# Reading a nanobody interface on an Aerococcaceae iron chaperone

The target, an iron chaperone from Aerococcaceae (possibly just one domain of it): MQAYIQELQNPIQAQQLQQIYDLIQTEFPKLEYAVKWNQPMFLDHGTYIIGFSVSKHYVNVAPEIATMEHFAAEIQARQYATTKNYLKLGATDTVDLDLIRRMIAFNIEEKKDYQKFWR

The starting binder, a 123-residue nanobody: QVQLQESGGGLVQAGGSLRLSCTASGRTDDIGFMGWFRQAPGKDREFVAAIELSGGSTDNAGSVKGRFTISRDNAKNTVYLQMNSLKPEDTAVYYCAADAFAFIHRVDYVDYWGQGTQVTVSS

Computed backbone of the complex, before any changes:
């Protein structure tokens, strides 16, 4: 993950992802790092917990549809751009680390007995 | 947002070939993947092929592996599906798909859809 961040061209996006990676390293050290489809992601016992992509204007945070729905009111309160699959961090957005922490914790608990990669 | 336009569908005999095109317009620098799904009569929409736009990595459904090839022209915001050795069971509406994340192989994760183009393979 650190190597992925270091290759990013946009320093704002690098800082946004660095904050999230620092959170994961500190509070979720048991998550496994993987790269699939050129996309960094974090797994628990082989199941997908959270992943990231970077486009020109956004860092995309993808916690799966069910998690987006569960936190929909809080996501809306932060006024992040979204799709049904992920929230989008633009250049002026503050990273809500508490929301991301709760999304990760929610997925770890919801998927603790889950055997497939995707929900 | 992003608009997708397919072309190249039609009628072809079994064993023949077709080339589908899909051109993206709008905020295309915010998509990372493009691909193709298809829907045969009476069936669910299914994944066919996808390409990661920056690195060119591809994936194909097992049923089309070795027969269909996805490629890209980033300067034209266009992806192509070269369909060879076509079979009657390849008859379907083919939909272009685009997404910012690696989940494009799942119908429920696709952000943007084209209108579809009919491919009919006669025996």
């Amino acid at each position: 993950m650190q190597a992925y961040i270091q290759e990013l061209q946009n320093p704002i996006q690098a800082q946004q992802l660095q904050q999230i990676y620092d959170l994961i390293q500190t509070e979720f050290p048991k998550l496994e790092y993987a790269v699939k489809w050129n996309q960094p992601m974090f797994l628990d016992h082989g199941t997908y917990i959270i992943g990231f992509s970077v486009s020109k204007h956004y860092v995309n945070v993808a916690p799966e549809i069910a998690t987006m729905e569960h936190f929909a009111a809080e996501i809306q309160a932060r006024q992040y751009a979204t799709t049904k699959n992920y929230l989008k961090l633009g250049a002026t957005d503050t990273v809500d680390l508490d929301l991301i922490r709760r999304m990760i914790a929610f997925n770890i608990e919801e998927k603790k007995d889950y055997q497939k990669f995707w929900r | 947002q992003v608009q997708l336009q397919e072309s190249g569908g039609g009628l072809v005999q079994a064993g023949g070939s077709l080339r589908l095109s899909c051109t993206a317009s709008g905020r295309t620098d915010d998509i990372g993947f493009m691909g193709w799904f298809r829907q045969a009569p009476g069936k669910d929409r299914e994944f066919v092929a996808a390409i990661e736009l920056s690195g060119g990595s591809t994936d194909n459904a097992g049923s089309v592996k070795g027969r269909f090839t996805i490629s890209r022209d980033n300067a034209k915001n266009t992806v192509y599906l070269q369909m060879n050795s076509l079979k009657p069971e390849d008859t379907a509406v083919y939909y272009c798909a685009a997404d910012a994340f690696a989940f494009i192989h799942r119908v429920d994760y696709v952000d943007y859809w084209g209108q579809g183009t009919q491919v009919t393979v006669s025996s």

The site covers a strand surface (target Q39, S53, Y58, A62), the loops around it (W37, K56, E64, K84 to Y86, W118, R119) and helical I65. The binder meets it mostly with CDR3, helped by CDR1 and CDR2. Numbering is sequential along each chain, with no antibody scheme.

All structures and outcomes here are computed, and none is a lab measurement. At each step, a script makes one or more replacements in the baseline, meaning the best design so far.

## Step 1: F33W

Binder F33, in CDR1, rests against target W37 and Q39. Against the baseline, the predicted binding outcome for F33W is a loss.

The model cannot place this variant reliably, so there are no new contacts to read. The larger indole may simply not fit beside W37.

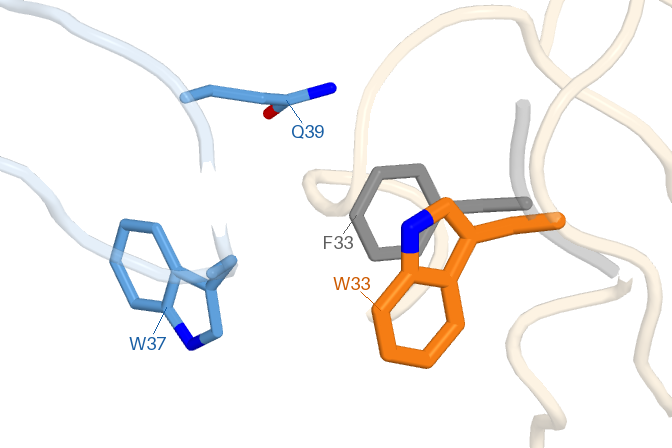
F33W near target W37 and Q39, with the old side chain gray, the new one orange and target residues blue. Only one of the repeated predictions is pictured each time, with dashes for its possible hydrogen bonds; a bond that most other predictions lack is treated as absent in the text.

## Step 2: R27Y

R27, in CDR1, only grazes target H57 and Y58. Compared with the baseline, R27Y is predicted to bind about equally well.

The tyrosine lies against H57, while binder F101 picks up target M41 and F103 picks up N85. Position 27 seems peripheral enough to take either side chain. The baseline keeps arginine.

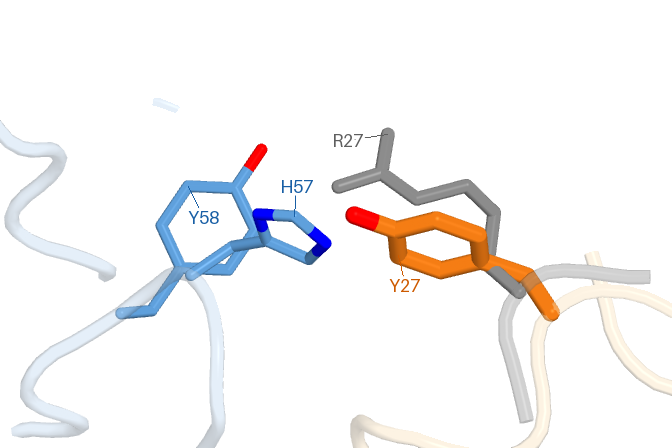
R27Y beside target H57 and Y58.

## Step 3: R106F

R106, in CDR3, leans on target W118 and hydrogen-bonds to the backbone of R119. Going by the prediction, R106F is probably a worse binder.

No dependable pose emerges. Phenylalanine cannot donate that hydrogen bond, and its rigid ring may sit poorly in this version of the loop.

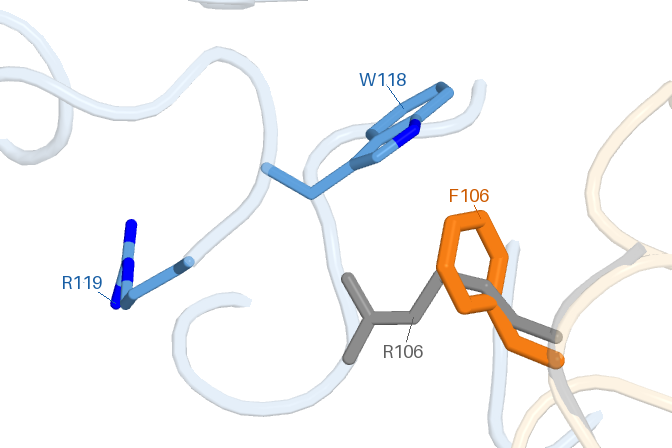
R106F beside target W118 and R119.

## Step 4: D30E, D59P and A102L

D30 (CDR1) hydrogen-bonds to target S55 and touches Y58. D59 (CDR2) contacts target W37, and A102 (CDR3) contacts W37 and Q39. The computed binding outcome for the trio is a loss.

The binder's placement becomes uncertain. Proline could distort CDR2, leucine could crowd W37, or glutamate could overshoot S55, but this step cannot separate them.

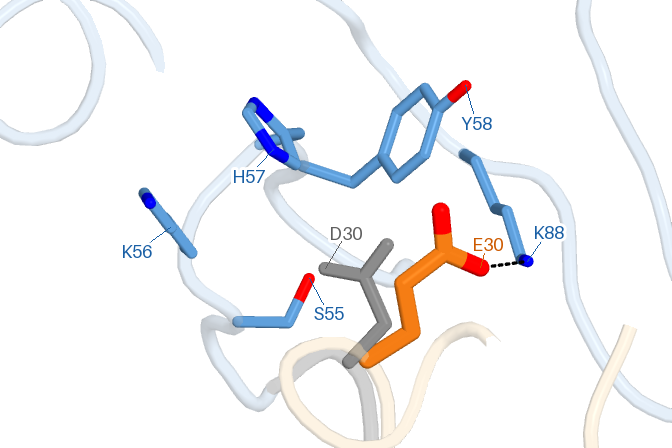
D30E with target S55, K56, H57, Y58 and K88.

## Step 5: D30Y, E52K and D59W

D30 and D59 start with the same contacts as above, and E52, in CDR2, just brushes target W37 and N38. Set against the baseline, this variant's predicted binding is far worse.

Again the model finds no convincing arrangement. Two bulky aromatics and a charge reversal remove three acidic side chains at once, so either crowding or charge could be responsible.

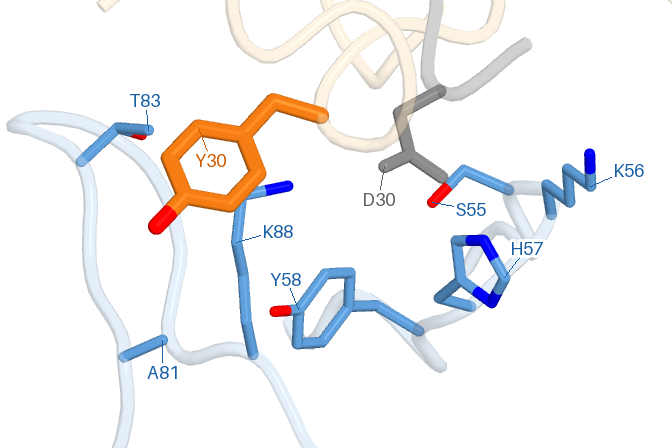
D30Y with target S55, K56, H57, Y58, A81, T83 and K88.

## Step 6: F33L

Back to F33, against target W37 and Q39. F33L is probably a neutral change for modelled binding.

Leucine keeps W37 but not Q39. Binder E52 settles against W37 and S54 hydrogen-bonds to target N38, while R106 comes off W118. Together with step 1, this suggests the position accepts a smaller hydrophobe more readily than a larger one. F33 stays.

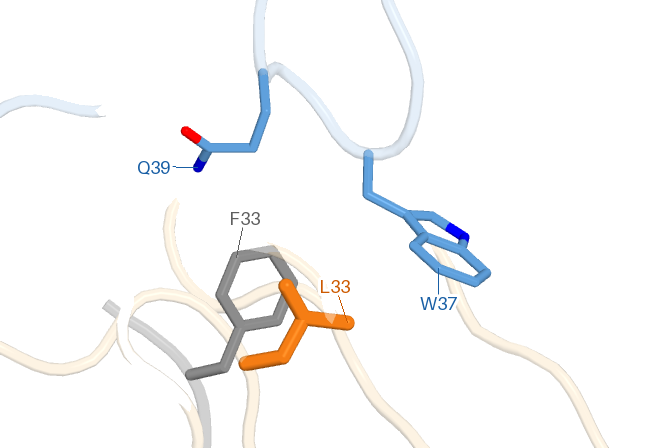
F33L near target W37 and Q39.

## Step 7: T58Q

Binder T58, in CDR2, has only a glancing contact with target W37. The predicted binding outcome for T58Q is a wash.

Glutamine finds no consistent partner, so this is likely one polar residue swapped for another at the rim. Threonine stays.

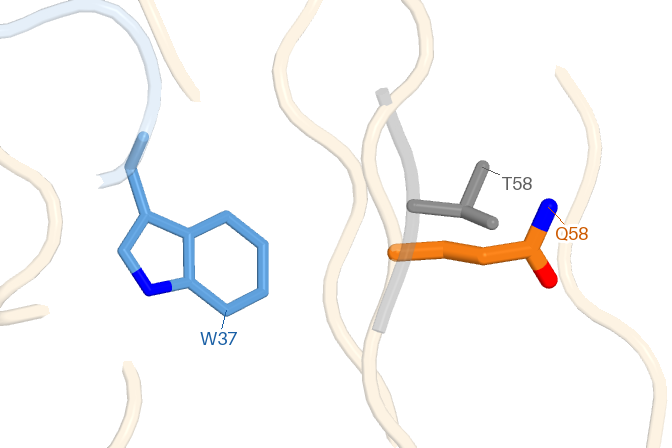
T58Q near target W37.

## Step 8: F101M

F101 sits in the middle of the CDR3 interface, touching target Q39, Y48, G51, F52, S53, A62 and Y86. The F101M variant is predicted to bind better and becomes the baseline.

Methionine retains Q39, F52, S53 and Y86. Binder D30 gains a hydrogen bond to the target K56 backbone, while Y109 loses its bond to E64 and D111 stops lying against Y86. The smaller footprint does not explain the gain, though a flexible hydrophobe may fit the strand surface more comfortably than a ring.

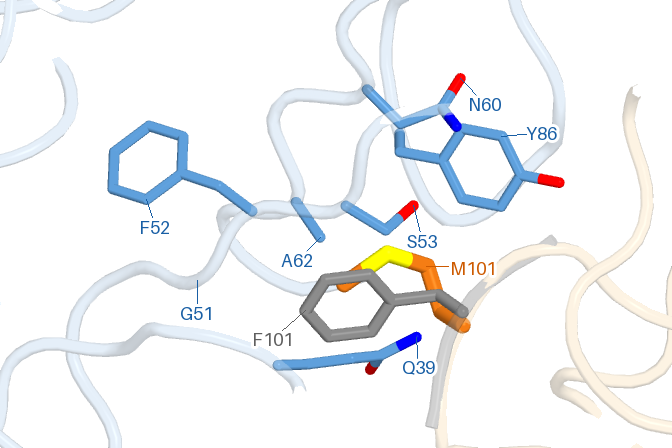
F101M among target Q39, G51, F52, S53, N60, A62 and Y86.

## Step 9: F103R

In this baseline, F103 of CDR3 nestles against target Y48, N85 and W118. The prediction marks F103R as probably a far worse binder.

The model no longer settles on a pose. Plausibly the ring is doing useful work in this aromatic neighborhood, and a charged side chain cannot take over with the loop arranged this way.

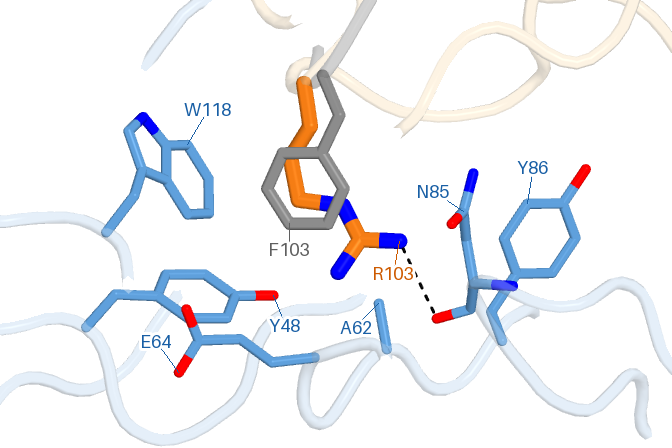
F103R with target Y48, A62, E64, N85, Y86 and W118.

## Step 10: D111H

D111, late in CDR3, touches target T83 and hydrogen-bonds to Y86. The computed binding outcome for D111H is a gain, so it is carried forward.

Histidine keeps only T83, but other contacts shift. Binder D99 now meets target Y86, I104 meets W37 and D108 meets I65. Meanwhile F103 leaves Y48 and W118, and R27 loses a hydrogen bond to Y58. The benefit may come from CDR3 reseating itself, since histidine adds no contact of its own.

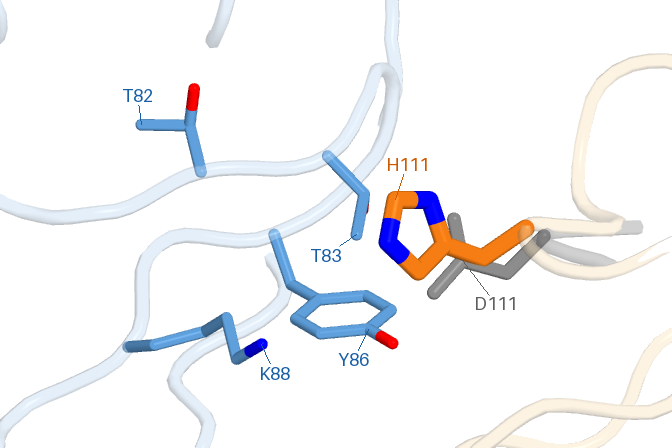
D111H with target T82, T83, Y86 and K88.

## Step 11: F103R with H111 in place

F103 now has no lasting contact with the target. On this baseline, F103R is predicted to bind better, and it is kept.

Arginine forms a salt bridge with target E64, lies against W118 and hydrogen-bonds to the R119 backbone. Binder Y109 gains a bond to the I65 backbone, although D29 and D30 lose theirs to the K56 backbone and E52 leaves N38.

This variant differs from that of step 9 only at position 111. The likely explanation is that the rearranged loop leaves the ring idle and brings E64 within an arginine's reach.

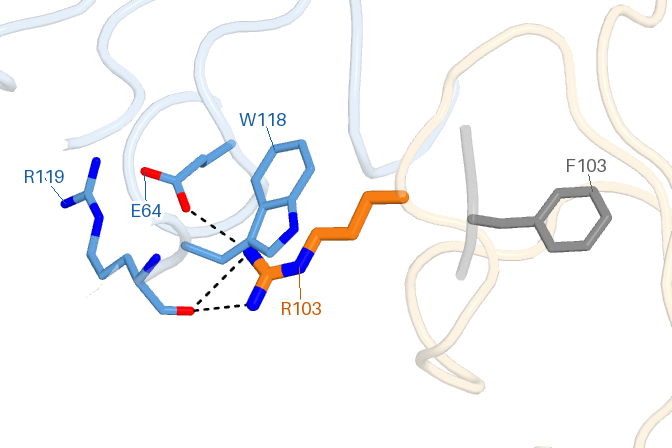
F103R with target E64, W118 and R119.

## Step 12: D29E

D29, in CDR1, rests against target K56. D29E is probably neutral for predicted binding.

Glutamate makes the same contact, and binder D30 regains its bond to the K56 backbone. Either acid seems acceptable beside this lysine. The baseline keeps D29.

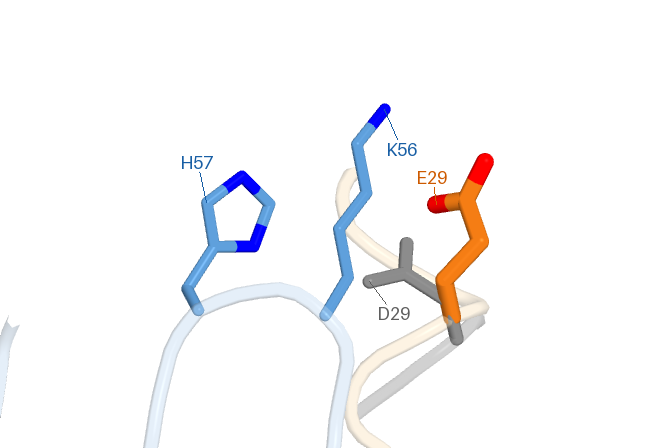
D29E beside target K56 and H57.

## Step 13: A102G

A102 touches target W37 and hydrogen-bonds through its backbone to Q39. The modelled binding outcome for A102G is a large loss.

The backbone bond survives, but the W37 contact goes with the methyl group. That methyl probably fills a small space against the indole, and glycine may also loosen CDR3.

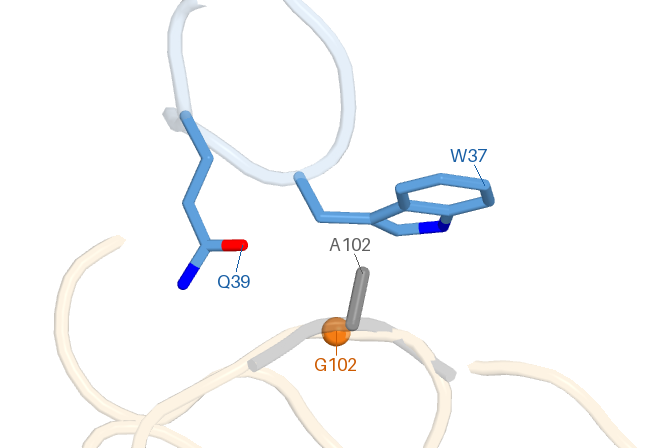
A102G beside target W37 and Q39.

## Step 14: H111E

H111 contacts target T83. Compared with the baseline, H111E has equivalent predicted binding.

Glutamate keeps T83, hydrogen-bonds to Y86 and forms a salt bridge with K88. Binder D29 and D30 also recover their bonds to the K56 backbone. The cost of taking charged groups out of water may offset these additions. Since an acid matches histidine, the gain in step 10 is unlikely to come just from removing negative charge. H111 stays.

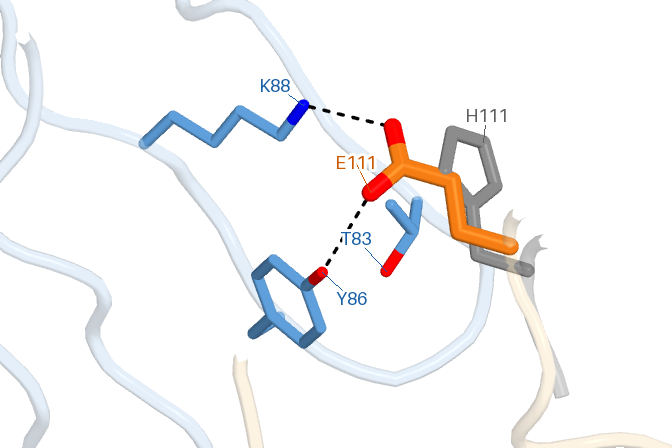
H111E with target T83, Y86 and K88.

## Step 15: Y109F

Y109, in CDR3, lies against target I65 and N85 and hydrogen-bonds to the I65 backbone. By the model's estimate, Y109F is probably a far worse binder.

The ring keeps both neighbors and the backbone bonds to N85, but the bond to I65 disappears. Binder R103 lets go of target E64 and R119 and bonds to Y48 instead, and A100 loses its backbone bond to Q39. The hydroxyl may therefore help organize the surrounding loop.

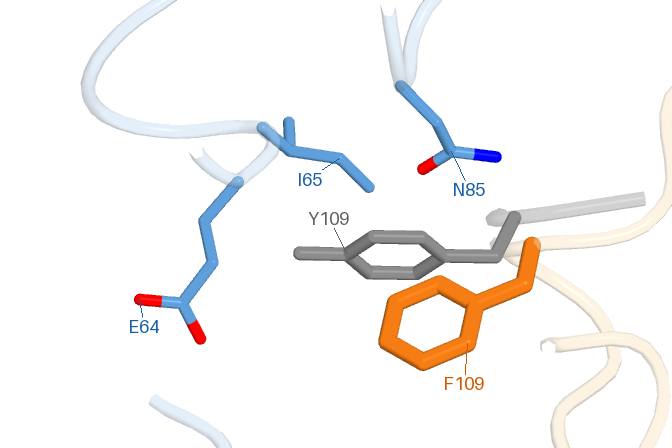
Y109F with target E64, I65 and N85.

## Step 16: D29E, R106L and H111E

D29 rests against target K56, R106 now only skims R119, and H111 touches T83. The predicted binding outcome for the three together is a gain, and all are kept.

E29 forms a salt bridge and a backbone-to-backbone hydrogen bond with K56. E111 engages T83, Y86 and K88 as in step 14, and L106 has no regular target partner. Binder D30 bonds to the K56 backbone and D108 forms a salt bridge with K84. D108 leaves I65, and Y109 loses its bond to the I65 backbone, so that bond alone is unlikely to explain step 15.

D29E and H111E are each neutral alone and R106L is never tested alone, so the gain could come from the leucine or from the combination.

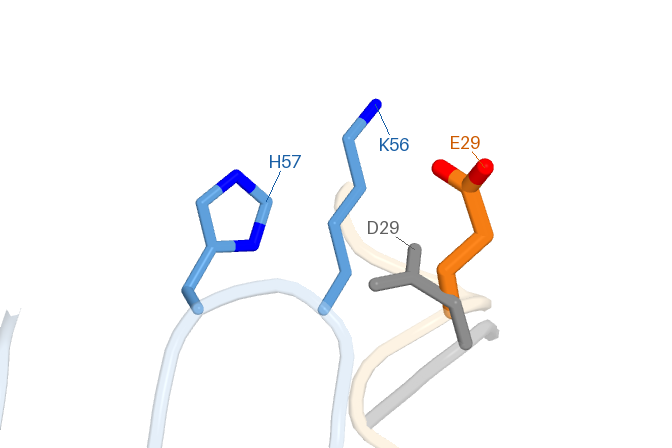
D29E next to target K56 and H57.

## The final design

Step 16 gives the best design, which differs from the start by D29E, F101M, F103R, R106L and D111E. It has a confidently modelled interface and is predicted to bind far better than the starting nanobody.

Final sequence: QVQLQESGGGLVQAGGSLRLSCTASGRTEDIGFMGWFRQAPGKDREFVAAIELSGGSTDNAGSVKGRFTISRDNAKNTVYLQMNSLKPEDTAVYYCAADAMARIHLVDYVEYWGQGTQVTVSS

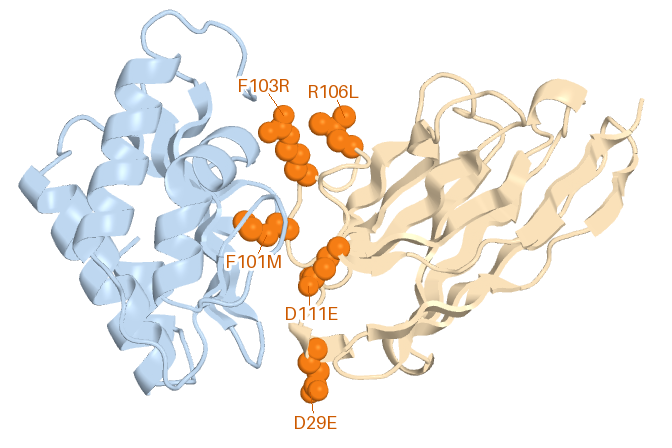
The final complex, with the target pale blue, the binder pale orange and side chains that differ from the start as orange spheres.

## What this target wants

The predictions favor a compact hydrophobic center in CDR3. That means a flexible methionine at 101 against target F52, S53, A62 and Y86, and alanine at 102 against W37. Tyrosine is preferred at 109, beside I65 and N85. In CDR1, position 33 covers W37 about equally well with phenylalanine or leucine.

Around that center, the favored design pairs opposite charges: binder E29 with target K56, D108 with K84, E111 with K88 and R103 with E64. Histidine also serves at 111, and arginine at 103 pays off only after D111 is replaced. Binder D30 hydrogen-bonds to the target's S55 to H57 stretch, though it is never tested on its own. Positions 27 and 58 tolerate the replacements tried.

The predictions argue against tryptophan at 33, glycine at 102, phenylalanine at 109 and, at least in the starting loop, phenylalanine at 106. Both combinations that replace D30 and D59 also fare badly. Extra contacts alone do not ensure better predicted binding, and a replacement that loses on one baseline can be worth retesting once its loop has shifted.